Side-chain requirements of a minibinder against a Tenacibaculum maritimum toxin domain

A protein surface that mixes aromatic and aliphatic side chains with glutamates and lysines poses two problems at once: a binder has to cover the oily groups without stranding charged ones away from water. The site considered here is such a surface, built from helices, strands and loops of a zincin-like metallopeptidase toxin domain-containing protein from Tenacibaculum maritimum. All structures and binding outcomes below are computed, and none has been measured.

Target sequence: LSHVIWKLQSVTEIVENSNFTKSLDDLVKKREIDEVGGILDEISLMARPREIGKFGGKVLKASQVKKLRGELKKKGVLLILEEDLKITNQFKTIKLNGLEFEKAQNLFYFMKVKGYAGAFDAKTKQMVLGEKSTELVAFHEKAHLQHFEELREAYHPLKTWEKEAYVWEQIWSRRRDRTKEELELSLNYANSTREKAGIDLIKIKL

Starting 73-residue minibinder: MSAFERFLSHYRKNGTVSFSDLEAFLEENGMDIEFLFENLDAEEFQEYVLSRLDEEQRAFFLEAMESIKNFFI

Each mutant is made from the running best and compared with it. Residues belong to the binder unless identified as the target's.

The first mutant is S51E+I68L, in helices 4 and 5. The starting design has no reliable placement on the target, so neither original residue has assignable contacts. The pair is predicted to be harmful and is dropped. The mutant cannot be placed either, which leaves the decline unexplained.

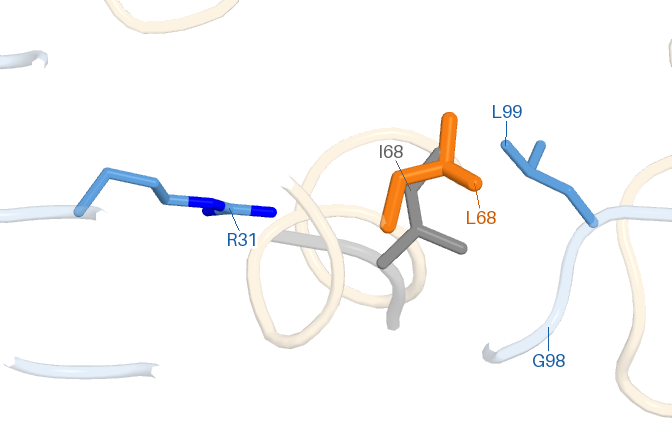
I68L near target R31, G98 and L99, with the old side chain in gray, the new one in orange and target residues in blue. In every panel, a dashed line is a polar contact in that particular model; the description keeps to bonds found in a majority of the models.

F19L+F72N replaces two phenylalanines of the same unplaced design, one in helix 2 and one in the C-terminal loop. This change is predicted to be helpful, and the mutant becomes the running best. A defined complex emerges, in which L19 rests against target E100 and F101, pairs its backbone with that of target E100, and makes a backbone hydrogen bond to target E102. N72 makes a backbone hydrogen bond to target N97. Leucine may fit well beside the target strand, and asparagine may suit a polar loop, but the two effects are not separated.

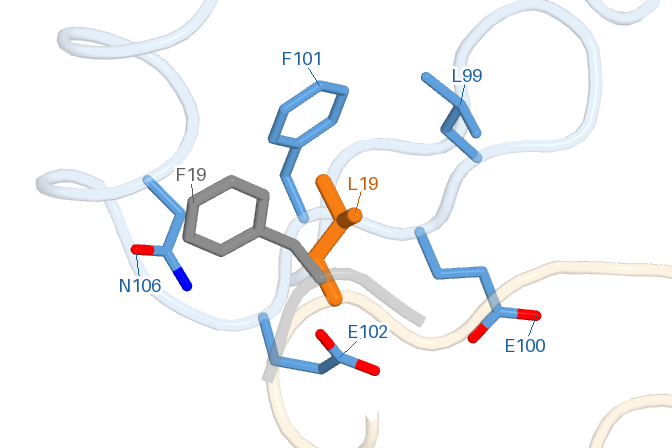
F19L beside target L99, E100, F101, E102 and N106.

In F37L+I73Q, the helix 3 phenylalanine being replaced lies against target Y109, F110 and V113, and the terminal isoleucine against target Y116 and T160. The predicted effect is harmful. The binder no longer docks reliably, plausibly because a smaller side chain at one hydrophobic contact and a polar one at another bury the target less well.

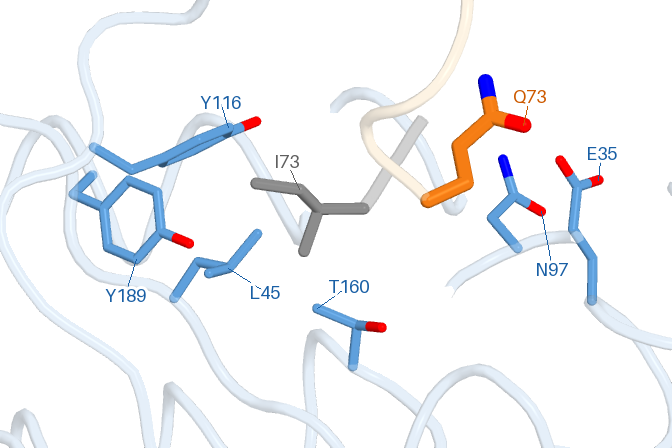
I73Q, overlaid on the earlier pose, near target N97, Y116, T160 and Y189.

E38R+I73Q combines the same terminal mutation with a charge reversal in helix 3, where E38 only grazes target V113. Together they are predicted to be harmful. In a shifted pose, R38 lies against target V113, but Q73 finds no lasting partner, and I68 and K69 lose their backbone hydrogen bonds to target K114. This suggests that isoleucine helps hold down the whole C-terminal segment.

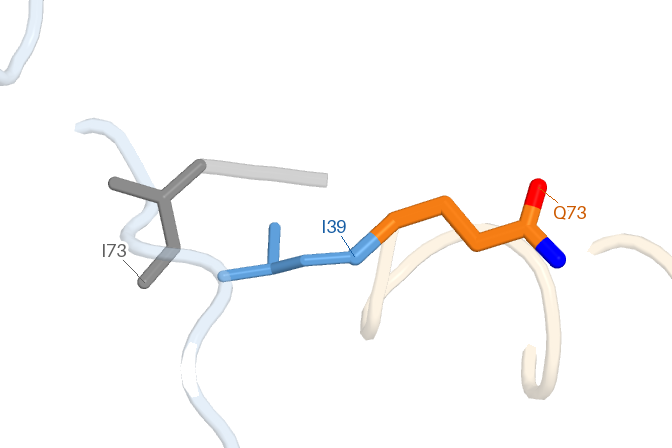
I73Q shown with target I39.

F37H+S51N puts histidine in place of the ring that covers target Y109, F110 and V113, and alters a helix 4 serine with no persistent contact. It is predicted to be very harmful. No dependable complex remains. The smaller, more polar imidazole probably suits this hydrophobic helix face poorly, although S51N may contribute.

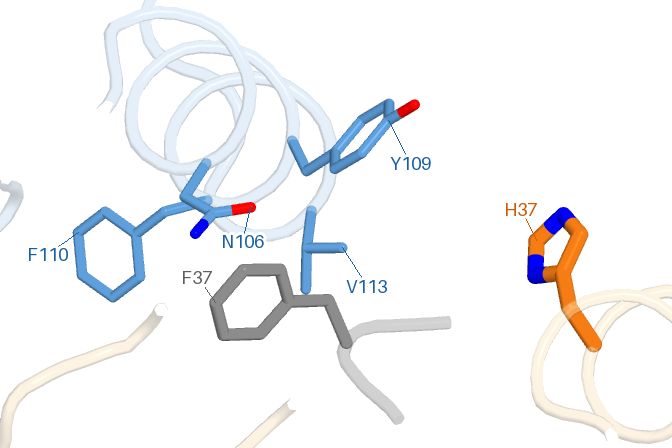
F37H, overlaid on the earlier pose, with target N106, Y109, F110 and V113.

S18A+S51A removes two hydroxyls. S18, in the loop before helix 2, hydrogen-bonds to target E102, whereas S51 has no regular partner. The loss is predicted to be strongly harmful, and the binder's placement becomes uncertain. Alanine's side chain cannot donate a hydrogen bond to a carboxylate, a likely explanation, though a role for S51 cannot be excluded.

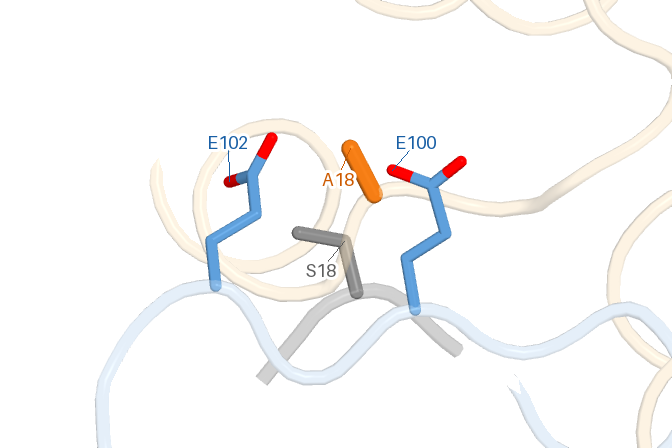
S18A beside target E100 and E102.

Larger aromatics enter with L19W+I33Y, where L19 sits on target E100 and F101, and I33 of helix 3 meets target N106. The combination is predicted to be harmful. The binder adopts a different pose, with W19 keeping the backbone pairing to target E100 and reaching target L99, F101, N106 and F110, while Y33 merely brushes target Y109. The added bulk seems to be accommodated only by repositioning the binder.

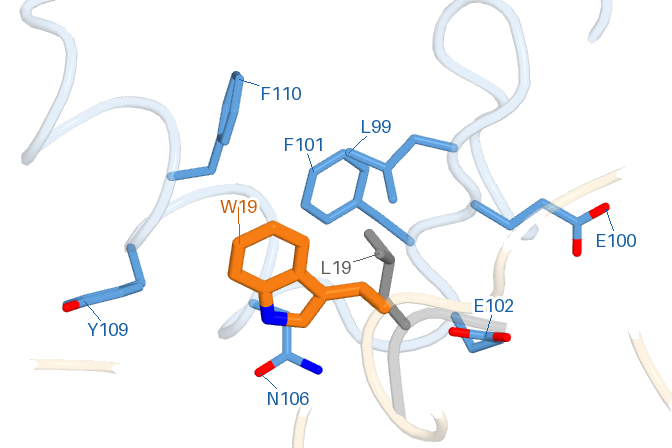
L19W among target L99, E100, F101, N106 and F110.

L40F+F71G changes two loop residues. L40 lightly touches target V113, while F71 nestles among target L45, L96, N97, F110 and Y116. The prediction is that this pair is severely harmful. No trustworthy pose survives. Glycine would leave that largely hydrophobic pocket empty and loosen the loop, which probably matters more than the added ring at position 40.

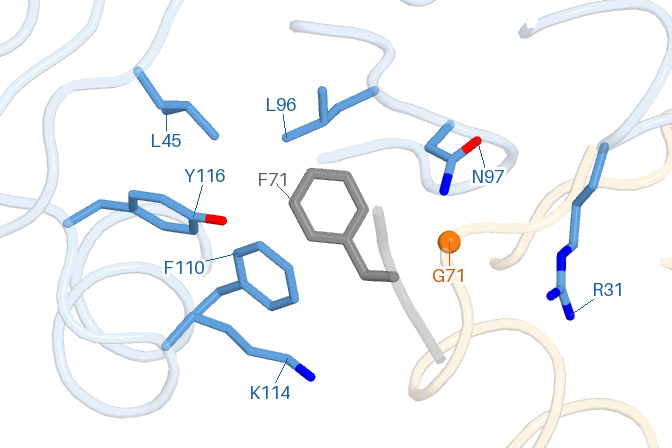
F71G, overlaid on the earlier pose, among target L45, L96, N97, F110 and Y116.

L19F+E63R restores the original phenylalanine where leucine meets target E100 and F101, and reverses a helix 5 charge that has no stable contact. These mutations are predicted to be harmful. F19 retains the backbone hydrogen bonds and also reaches target L99 and N106, and R63 meets target L24, but the binder shifts and I68 loses target L99. As with tryptophan, a larger residue at position 19 may gain local contacts at the expense of the overall fit.

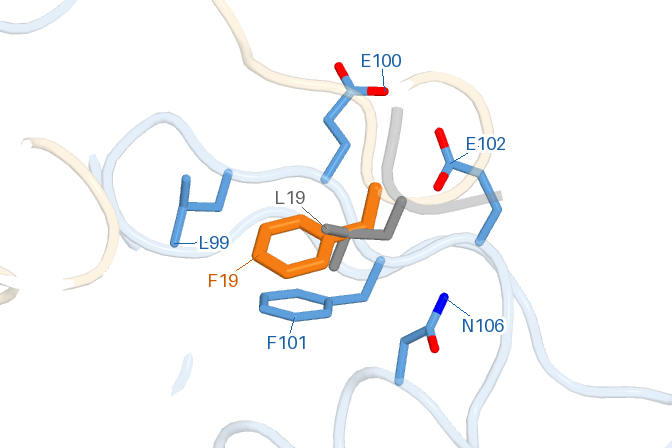
L19F next to target L99, E100, F101, E102 and N106.

In V17N+E47M, the loop valine leans on target L99 and pairs its backbone with target G98 and E100, while E47 in helix 4 has no consistent partner. The result is predicted to be very harmful, with no reliable docking. Valine favors an extended backbone and offers a nonpolar side chain, so asparagine may undermine both the strand pairing and the packing. The share due to E47M is unknown.

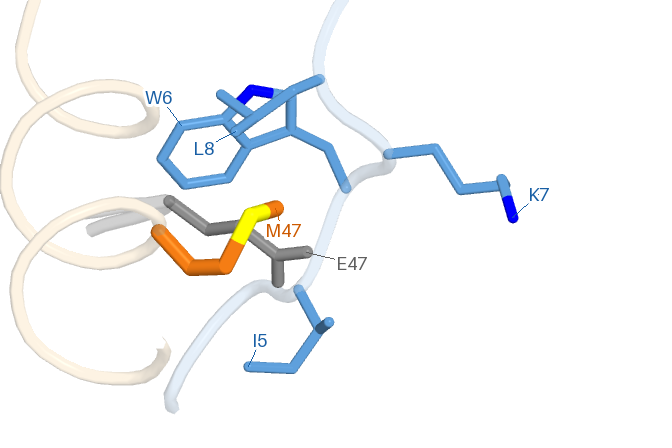
E47M, overlaid on the earlier pose, near target I5, W6, K7 and L8.

A59S+F60A alters adjacent helix 5 residues, neither of which steadily touches the target. It is predicted to be harmless but essentially neutral, so the running best is retained. The pose moves, yet both new residues stay out of contact, which probably explains why even the loss of a large ring is tolerated.

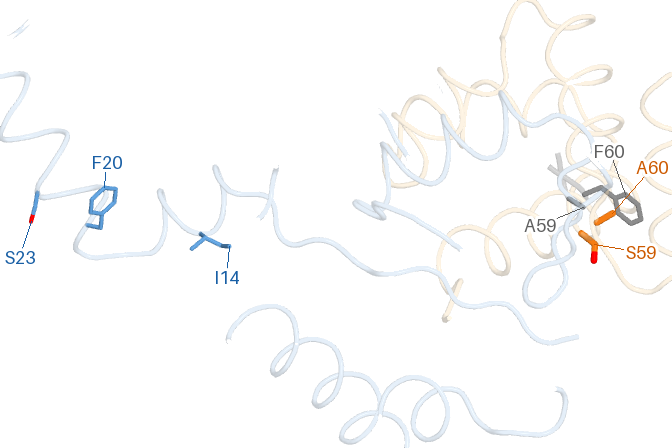
A59S+F60A shown with target I14, F20 and S23.

E38R+D41Y replaces two acids: E38, which skims target V113, and D41 in the following loop, which has no fixed partner. The pair is predicted to be very helpful, and both mutations join F19L+F72N in the running best. Y41 hydrogen-bonds to target K114, and R38 just reaches target L27. As the pose shifts, L40 takes over from F37 in covering target V113. Tyrosine's longer reach is an attractive explanation, especially as E38R also occurs in an unsuccessful mutant, but neither mutation is tested alone and the change in charge may matter too.

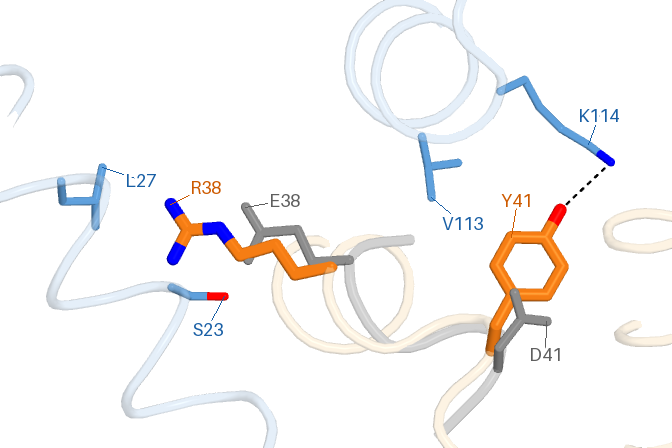
E38R+D41Y near target S23, L27, V113 and K114.

F71D+I73Q makes the C-terminal loop more polar. F71 now sits among target L96, N97, L99, F110 and Y116, with a backbone hydrogen bond to target K114, and I73 still covers target Y116 and T160. The exchange is predicted to be harmful. In the shifted complex, D71 forms a salt bridge with target K114, and Q73 touches and hydrogen-bonds to target T160. These polar contacts apparently do not repay the lost hydrophobic burial.

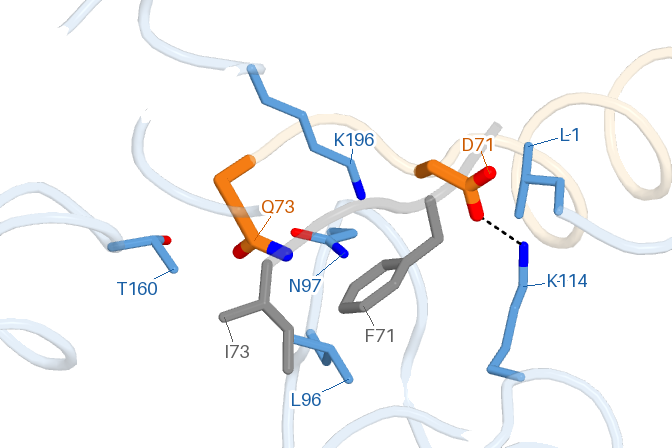
F71D+I73Q with target L96, N97, K114, T160 and K196.

F45L+I73E shrinks a helix 4 residue that rests on target F20, and puts a charge where isoleucine meets target Y116 and T160. A strongly harmful effect is predicted. Neither new residue holds a contact, the binder shifts, and I68 loses its backbone hydrogen bond to target K114. Leucine may fall short of the target ring, while glutamate probably prefers water to the surface that isoleucine covers.

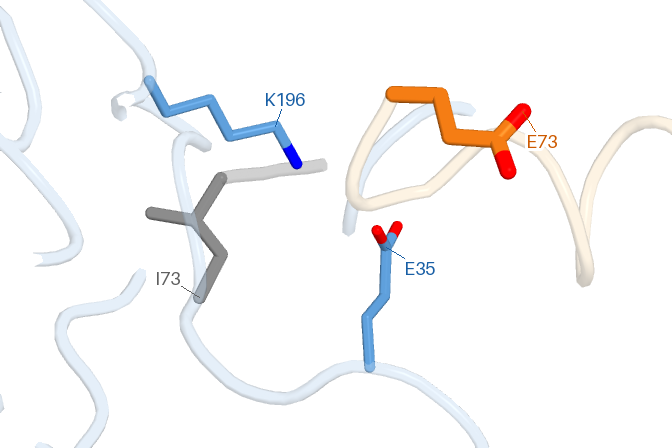
I73E shown with target E35 and K196.

In E23H+F35V, the helix 2 glutamate forms a salt bridge with target K103 and a hydrogen bond with target N106, whereas F35 in helix 3 makes no sustained contact. This mutant is predicted to be very harmful and cannot be placed with confidence. A mostly neutral histidine would not replace the salt bridge, and valine, a poor helix former, might also unsettle helix 3.

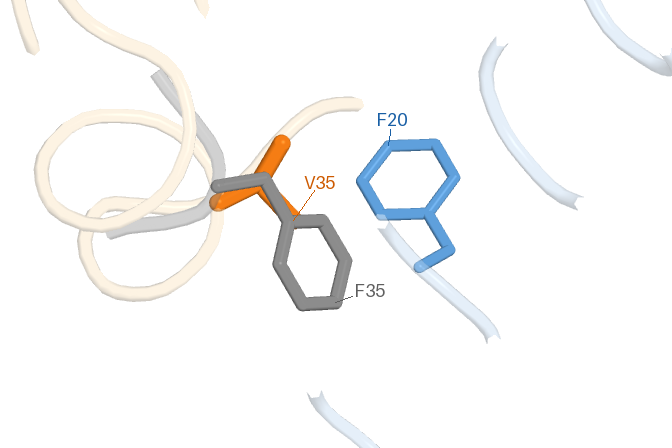
F35V, overlaid on the earlier pose, with target F20.

N39R+E44T changes a helix 3 asparagine that lies against target F20 and a helix 4 glutamate without a steady partner. The two are predicted to be highly harmful, leaving no well-defined complex. Arginine may crowd the target ring, or threonine may weaken helix 4, but the contacts do not settle the cause.

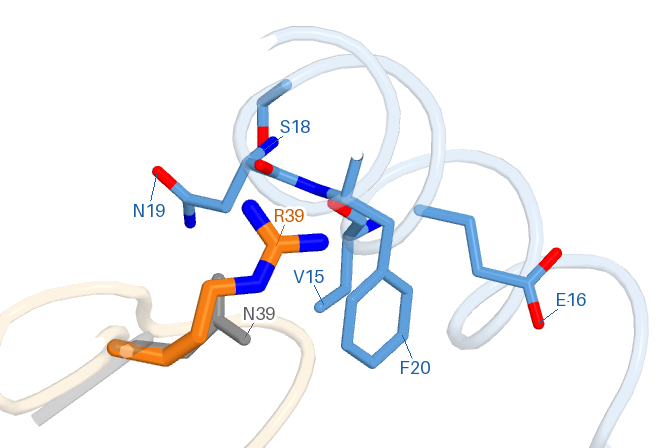
N39R, overlaid on the earlier pose, near target V15, E16, S18, N19 and F20.

The best design overall is F19L+E38R+D41Y+F72N. It is predicted to be a large improvement on the start and has a confidently modelled interface.

Final sequence: MSAFERFLSHYRKNGTVSLSDLEAFLEENGMDIEFLFRNLYAEEFQEYVLSRLDEEQRAFFLEAMESIKNFNI

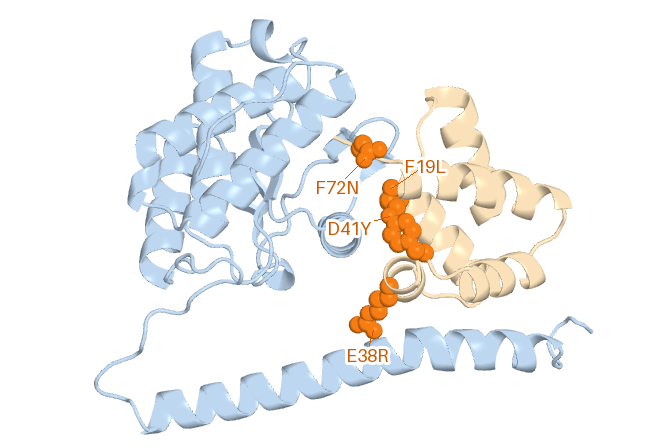
The whole final complex, with the target in pale blue, the binder in pale orange and the side chains of L19, R38, Y41 and N72 as orange spheres.

The predictions favor a binder that pairs its backbone with the target's G98 to E102 stretch while covering the neighboring hydrophobic surface, although paired mutations make each single-position preference an inference. Along that stretch they favor a nonpolar, strand-forming valine at 17, a small hydrogen-bond donor at 18, and leucine over a bulky aromatic at 19. H10, T16 and S20 add hydrogen bonds to target E100 or E102, and an acid at 23 complements target K103.

On the target's helices, the favored set is an aliphatic residue at 33 and phenylalanine at 37 over target N106, Y109 and F110, leucine at 40 on target V113, and a compact N39 with an aromatic F45 against target F20. Tyrosine at 41, accompanied by R38, reaches target K114. At the C terminus, the models favor hydrophobic I68, F71 and I73, with a polar N72 bonding to target N97 and K196, while positions 59 and 60 appear tolerant. The changes to avoid are shrinking the hydrophobic anchors at 37, 45, 71 and 73 or making them polar, removing the polar partners at 18 and 23, and adding bulk that gains a local contact but displaces the rest of the interface.